Side-chain changes in a minibinder against a Xenorhabdus immunity protein

The starting design is a three-helix minibinder that lays its third helix across a mostly helical face of the target, a type VI secretion system amidase immunity protein from Xenorhabdus. Every structure and every change in binding described here is computed, and none is measured in the lab.

Target: MKRLLLPLFLIPFFSYAAHANINKTAETYCDLFGKASVDAFKTNDSPDVIAQRVFSKLNYKGFDLKEIHSNKDEFIASIKQTVTEVRKNKRTFPNNQNFDESLDKSVKACKEKTRHALSQSIK

Starting design: NEREEFKRILEELRDVDPEEFKRRFEEFMERFEKRSNSEAEAGLVAGMEFLGGLLYMVKEAKEQ

Here is the predicted structure of the unmutated complex.
């Protein structure tokens, strides 16, 4: 296709590069909350144990919390709170499939909201 | 402070129906983001929104 994406090339080029970094950041961050929620639902591990495991995964991925204007203590506190609330509400989900579907929607919403927030900060 | 405030709103909304939860949680998040410059606290806001969304879906599942 040798014609004709020049107008698209000029305008979306800045968009593509910026959104690729934002997308990766939002995806990685929100997936870690999803991981913590799965662990809270499927195991009896304490919030501290789960948070340490999730933080170790964050480090293994090389994720820099400054990219999302956070730090270790804030991240761990947020994960522990998520685990606590999922555990309190575990019996409300009628089955594993209902939990998985609800979680998928929440993770997707997290990514969309986070992408939007980070788009505001790129300027 | 902010995390304590968030814990408090989640406790206040524990027994409300899904529509009231959504309305009041969204009002809380609007005030919080306006006050705290949500860009500068993107990680904290993202975590709060994730959990609010999941708890909303818990309440909707219960209503079915």
């Amino acid at each position: 296709m040798k014609r004709l994406l020049l107008p698209l090339f000029l305008i979306p080029f800045f968009s593509y590069a910026a959104h690729a970094n934002i997308n990766k950041t939002a995806e990685t961050y929100c997936d870690l909350f999803g991981k913590a929620s799965v662990d809270a639902f499927k195991t009896n591990d304490s919030p501290d144990v789960i948070a340490q495991r999730v933080f170790s995964k964050l480090n293994y991925k090389g994720f820099d919390l400054k990219e999302i204007h956070s730090n270790k203590d804030e991240f761990i506190a947020s994960i522990k709170q998520t685990v606590t609330e999922v555990r309190k509400n575990k019996r409300t989900f009628p089955n594993n499939q209902n939990f998985d579907e609800s979680l998928d929607k929440s993770v997707k919403a997290c990514k969309e909201k986070t992408r939007h927030a980070l788009s505001q900060s790129i300027k | 402070n902010e995390r304590e405030e968030f814990k408090r709103i989640l406790e206040e909304l524990r027994d409300v129906d899904p529509e009231e939860f959504k309305r009041r949680f969204e009002e809380f998040m609007e005030r919080f983001e306006k006050r705290s410059n949500s860009e500068a606290e993107a990680g904290l806001v993202a975590g709060m929104e994730f959990l609010g969304g999941l708890l909303y879906m818990v309440k909707e599942a219960k209503e079915q």

At the center, binder F50 nestles among target F33, T82, L103, S106, V107 and C110, with binder L51 and L54 close by. One end of helix 3 meets target Y29 and I68, and the other reaches target T92 and F93. Helix 1 lies along the target helix bearing Q81. Each variant is made from the current lead, initially this design, and compared with it.

With A40N, the predicted association with the target seems to hold. This binder loop residue only grazes target H69 as either alanine or asparagine, so the amide adds little. The lead is unchanged.

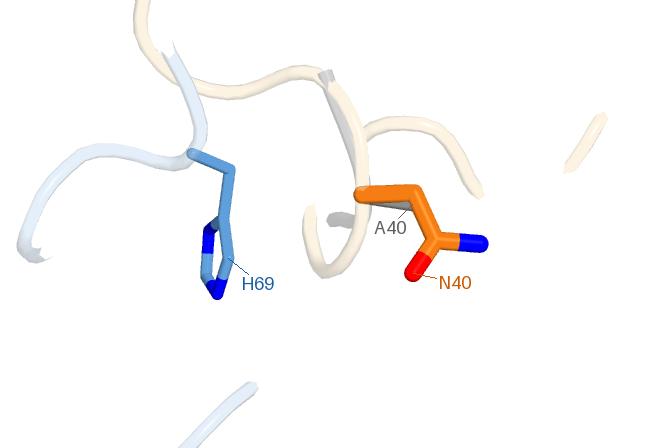
A40N beside target H69, with the old side chain in gray, the new one in orange and target residues in blue. Only one of the repeated predictions is pictured each time, with dashes for its possible hydrogen bonds; the text goes by what most predictions agree on, which may be fewer bonds.

A42N is a probable wash in the model. At the start of helix 3, alanine rests on target I68. Asparagine also reaches target L118 and hydrogen-bonds to H69 and S121, but binder E33 loses its salt bridge to target K113. Gains and losses may cancel, and the change is dropped.

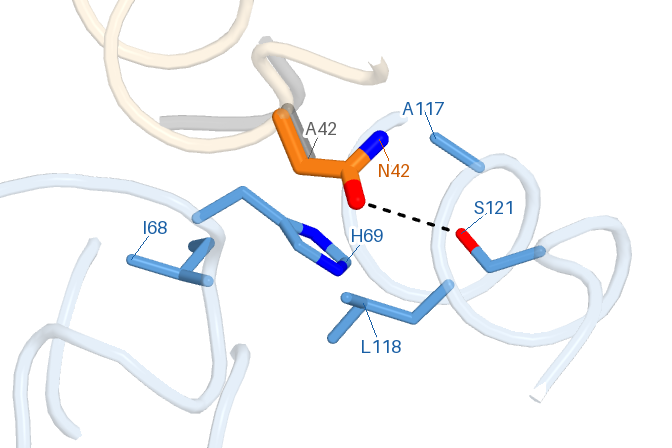
A42N with target I68, H69, A117, L118 and S121.

In this model, F50L appears to leave the binder far worse at binding the target, with no reliable placement for it. Leucine is still hydrophobic, but it is smaller and probably cannot fill the pocket that the flat aromatic ring occupies. F50 stays.

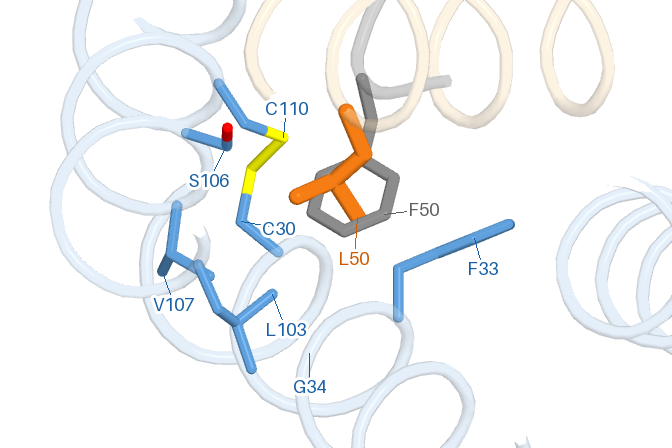
F50L with target F33, L103, S106, V107 and C110.

The next variant, L55K, is predicted to be a much looser binder than the current lead. Leucine in helix 3 only brushes target E85 and N89, whereas lysine forms a salt bridge with E85. However, binder R3 shifts toward target E74, and both R3 and F6 lose contacts with target Q81. The charge pair may come at the expense of how helix 1 sits, and it is not kept.

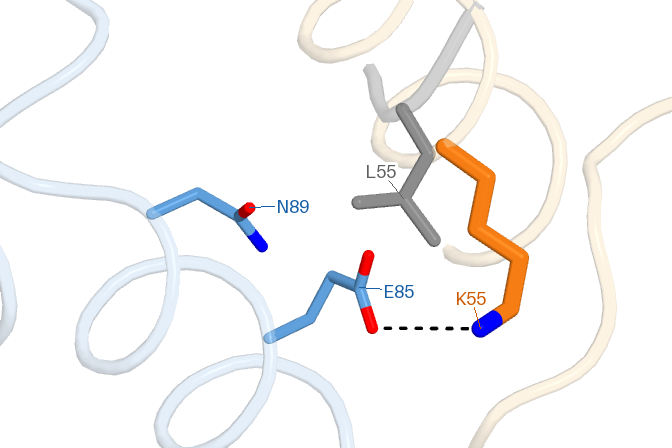
L55K with target E85 and N89.

Following F6L, K7T, E49Q and K62L, the target is expected to be bound far worse. Both leucines keep their predecessors' contacts, and T7 gains a hydrogen bond to target Q81. Q49, lacking the negative charge, loses the salt bridge to target K113 and finds no stable partner. That may contribute, but the four changes cannot be separated, and all are discarded.

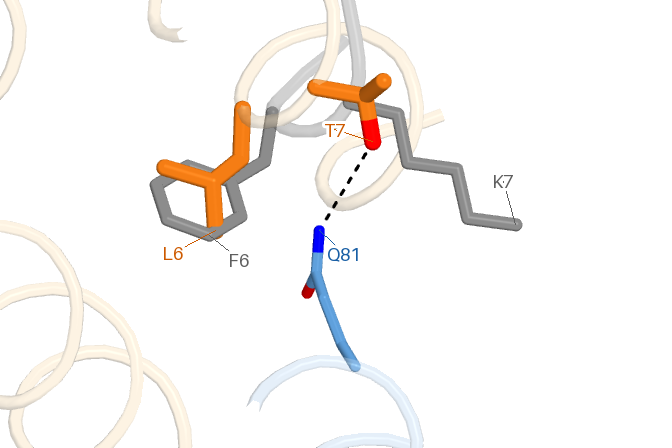
F6L and K7T with target Q81.

In our computational screen, E41I, L44H, E49P and L51Y together are predicted to weaken binding greatly, and no dependable complex emerges. Proline in mid-helix removes a backbone hydrogen bond, while tyrosine may be too bulky where L51 fits against target Q81, T82 and E85. Either could be responsible, so the set is dropped with no single culprit.

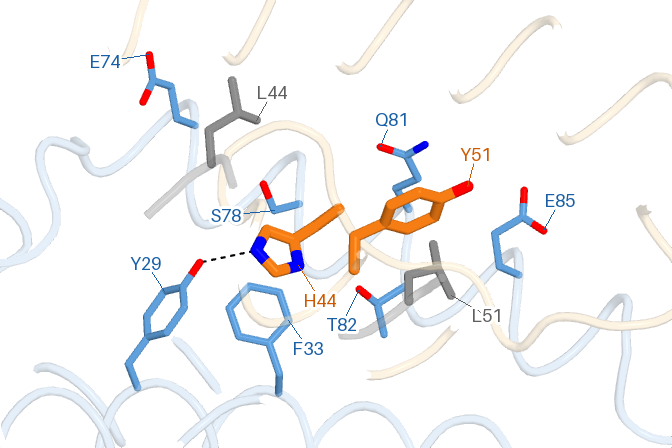
L51Y and L44H with target Y29, F33, E74, S78, Q81, T82 and E85.

With F6Y, K7R, L44F and M57F, the modelled association seems to hold. Y6 still leans on target Q81, and F57 adds target S106 to the methionine's contacts with S102 and K105. Meanwhile F44 makes only glancing contact, and R7 approaches the like charge of target K88. The larger side chains bring no apparent net benefit, and the lead stands.

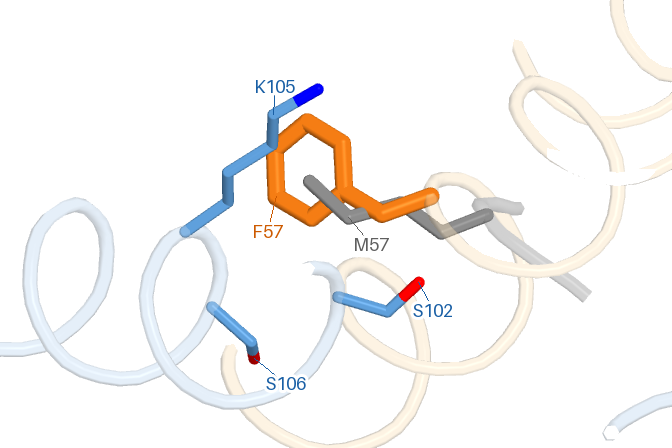
M57F with target S102, K105 and S106.

G43S is a probable large impairment in the model. Glycine in helix 3 makes backbone hydrogen bonds to target Y29 and I68. Serine keeps the bond to I68 but loses the one to Y29, and binder A42 slips off I68. Even a small side chain may crowd so close an approach, and glycine is retained.

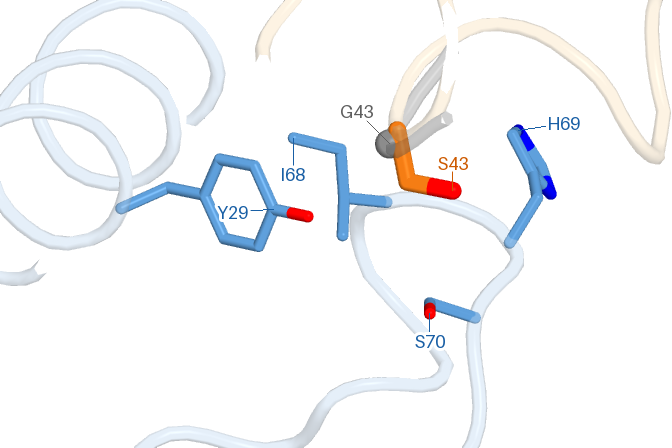
G43S with target Y29, I68, H69 and S70.

In this model, R3Q, F6S, K7M and E49Q appear to leave the binder far worse at binding. Of the arginine's contacts, Q3 keeps only the hydrogen bond to target S78. S6 falls away from target Q81 as M7 settles onto it, and Q49 touches target K113 without a salt bridge. Binder L51 and L54 also lose some packing. The damage may be cumulative, and nothing is kept.

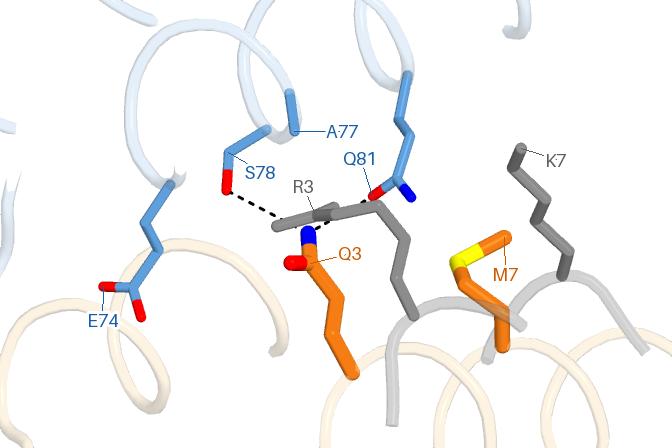
R3Q and K7M with target E74, A77, S78 and Q81.

The variant with F6L, K7F, L44S and L54F is predicted to be a much looser binder. The new residues at 6, 7 and 44 hardly reach the target. F54 trades the leucine's packing on target S102 and S106 for V86, F93 and F99. These hydrophobic partners suit a ring, but reaching them may disturb the fit of helix 3. The set is discarded.

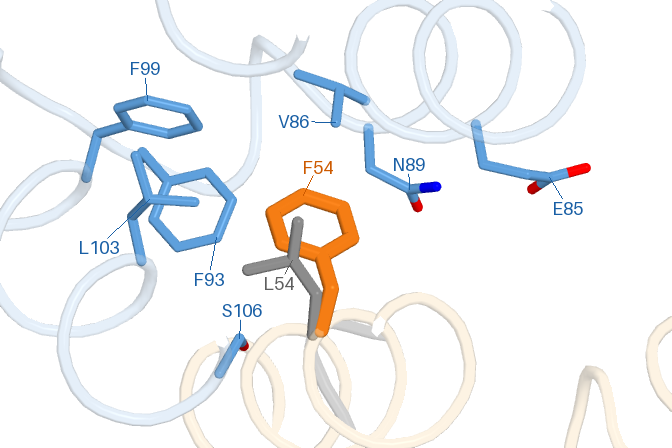
L54F with target V86, F93, F99, L103 and S106.

Following G47H, the target is expected to be bound better than by the current lead. Glycine, one turn before binder F50, scarcely meets target F33. Histidine lies against target F33, S78 and Q81 and hydrogen-bonds to Q81, apparently filling a vacant, partly polar space. The gain comes although binder G43 loses its bond to target Y29 and E49 its salt bridge to K113, so neither link seems essential. This variant becomes the current lead.

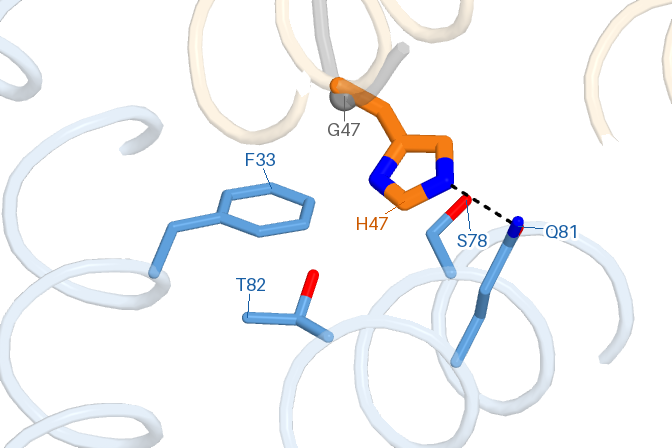
G47H with target F33, S78, Q81 and T82.

In our screen, L54S is predicted to weaken binding sharply, leaving the binder without a trustworthy position. Leucine covers target S102 and makes a backbone hydrogen bond to S106. Serine offers the same backbone, so the likely loss is the nonpolar bulk of the side chain. L54 stays.

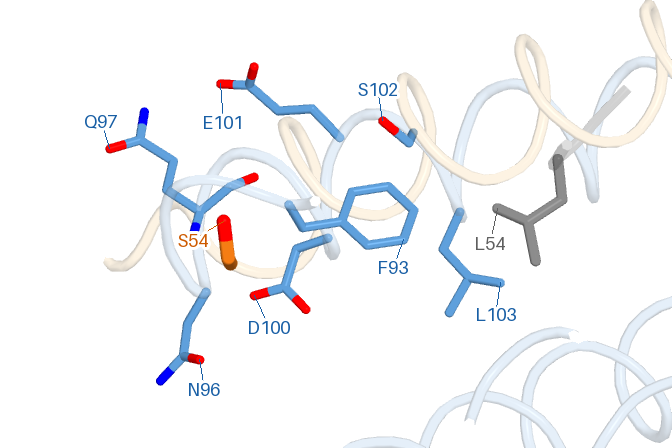
L54S, laid onto the earlier design's pose, with target F93, S102 and L103.

With R3Y, A46V, L51H and G53P, the predicted association deteriorates severely, and the complex cannot be modelled with confidence. Valine adds bulk where A46 meets target Y29 and T114, histidine makes the packed position 51 more polar, and proline again interrupts helix 3. Any of these could matter, and all four changes are dropped.

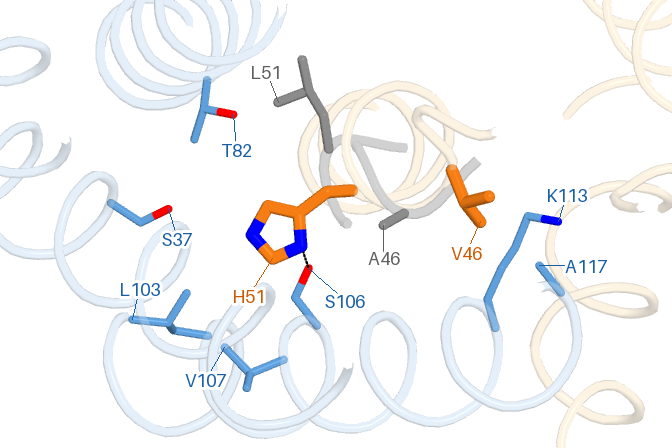
L51H and A46V with target S37, T82, L103, S106, V107, K113 and A117.

A42F, G43Q, H47Y and E49F amount to a probable large impairment in the model. F42 touches more of the target and F49 keeps the glutamate's neighbors. However, Q43 gives up the backbone bond to target I68 for contacts with S70 and E74, and Y47 lacks the hydrogen bond to target Q81. Crowding at 43 would fit the G43S result, though it is not isolated here. The lead is unchanged.

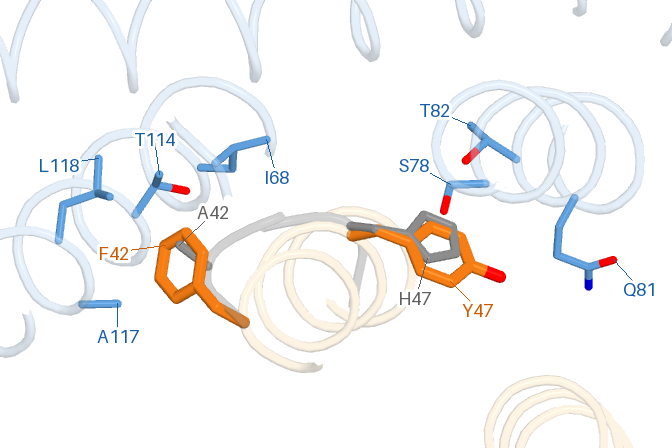
H47Y and A42F with target I68, S78, Q81, T82, T114, A117 and L118.

In this model, A42P, G53A, M57S and A61L appear to leave the binder better at binding. P42 adds target H69 and A117 to the alanine's contacts, and it sits at the start of the helix, where proline is usually well tolerated. A53 rests on target S106, and L61 covers target T92, F93 and N98, a patch that alanine hardly reaches. S57 keeps target S102 but releases K105. Closer packing at both ends of helix 3 plausibly helps, though the credit is shared. All four join H47 in the current lead.

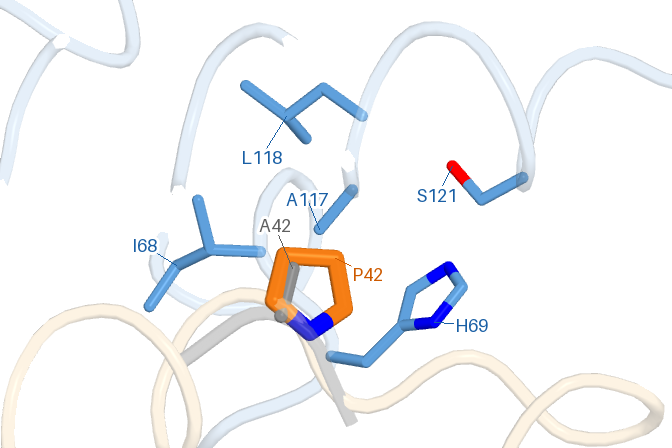
A42P with target I68, H69, A117, L118 and S121.

The variant with P42G, E49D, L54M and L61R is predicted to be a much looser binder. G42 loses most of the proline's packing, and the shorter D49 keeps target K113 but not A109 or C110. M54 moves from target S102 to L103 and S106, while R61 gains a hydrogen bond to target N98 but leaves F93. Thinner packing along the helix may explain the result, and the set is rejected.

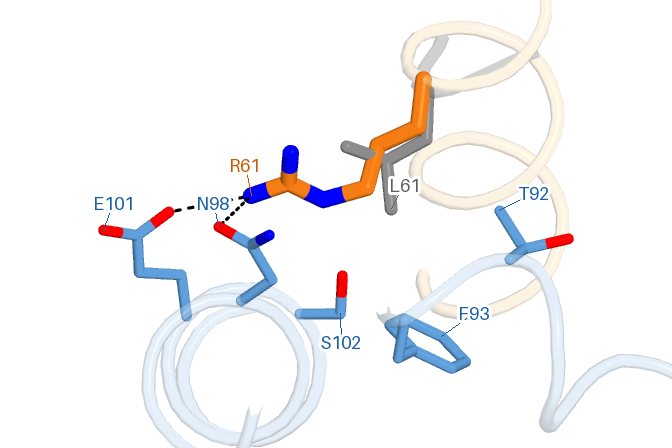
L61R with target T92, F93, N98, E101 and S102.

Following A40N, now tried on the current lead, the target is expected to be bound about as well. The backbone hydrogen bond to target H69 persists, and an added contact with target S121 seems to count for little. Alanine stays.

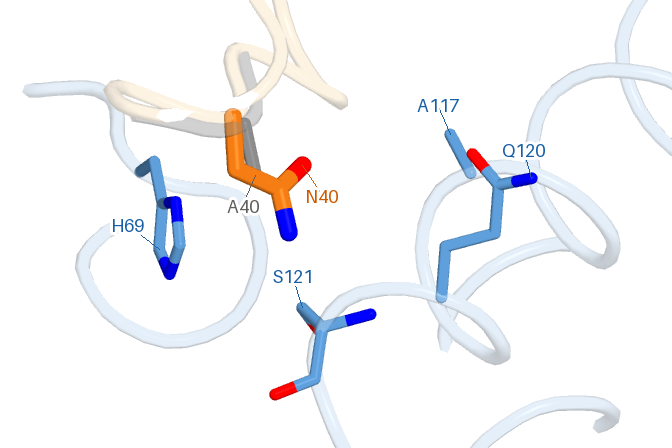
A40N with target H69, A117, Q120 and S121.

In our screen, A40N, V45I, H47F and S57L together are predicted to leave binding about unchanged. N40 loses the bond to target H69, I45 keeps the valine's contacts, and L57 reaches target K105. F47 packs where histidine does, without its hydrogen bonds to target S78, Q81 and T82. Filling this space may therefore matter more than bonding within it, although the other changes could mask a loss. None is adopted.

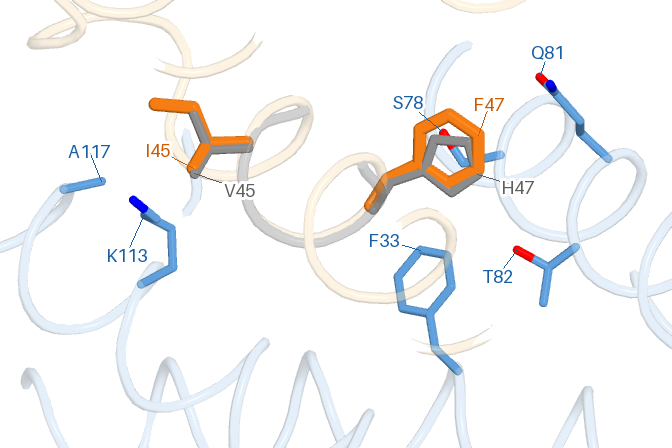
H47F and V45I with target F33, S78, Q81, T82, K113 and A117.

With R3Q, the modelled association seems to hold. Glutamine keeps the hydrogen bond to target S78 but gives up the salt bridge to E74 and the packing on A77. Those contacts appear dispensable in this lead, but with nothing gained, arginine stays.

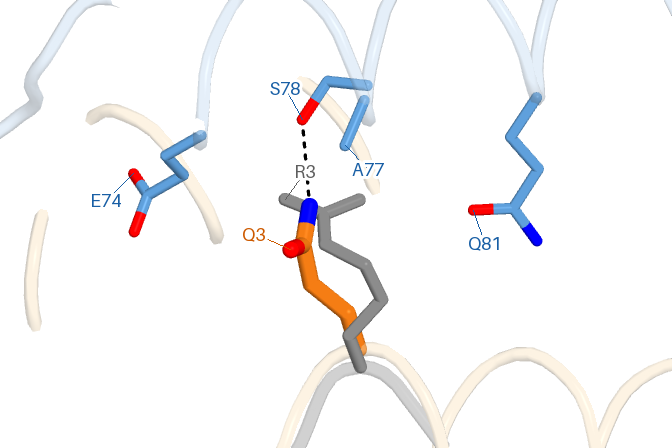
R3Q with target E74, A77, S78 and Q81.

The best design carries A42P, G47H, G53A, M57S and A61L. It is predicted to bind far better than the starting design, with a confidently modelled interface.

Final design: NEREEFKRILEELRDVDPEEFKRRFEEFMERFEKRSNSEAEPGLVAHMEFLGALLYSVKELKEQ

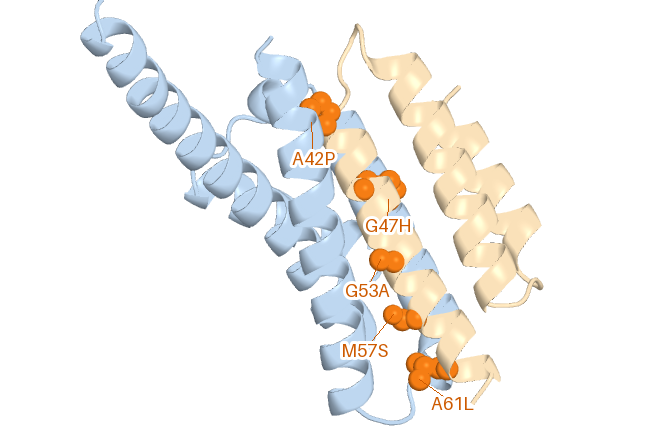
The final complex, with the target in pale blue, the binder in pale orange and the side chains that differ from the start as orange spheres.

For this target, the predictions favor a closely fitted helix 3. Its core is phenylalanine at binder position 50, leucine at 54 and a ring at 47 against target F33, S78 and Q81, with histidine the best supported. Glycine suits the close approach at 43. Leucine at 51, proline at 42, alanine at 53 and leucine at 61 round out the packing, although these are tested only in combinations. Positions 3, 40 and 57 appear more forgiving.

The predictions argue against shrinking 50 or 54, adding a side chain at 43, placing lysine at 55 and, less directly, putting proline in mid-helix. Glutamate is the cautious choice at 49, since every combination replacing it fares poorly. Overall, the modelled gains accompany filling empty space while preserving the core, and an extra hydrogen bond or salt bridge does not by itself promise tighter predicted binding.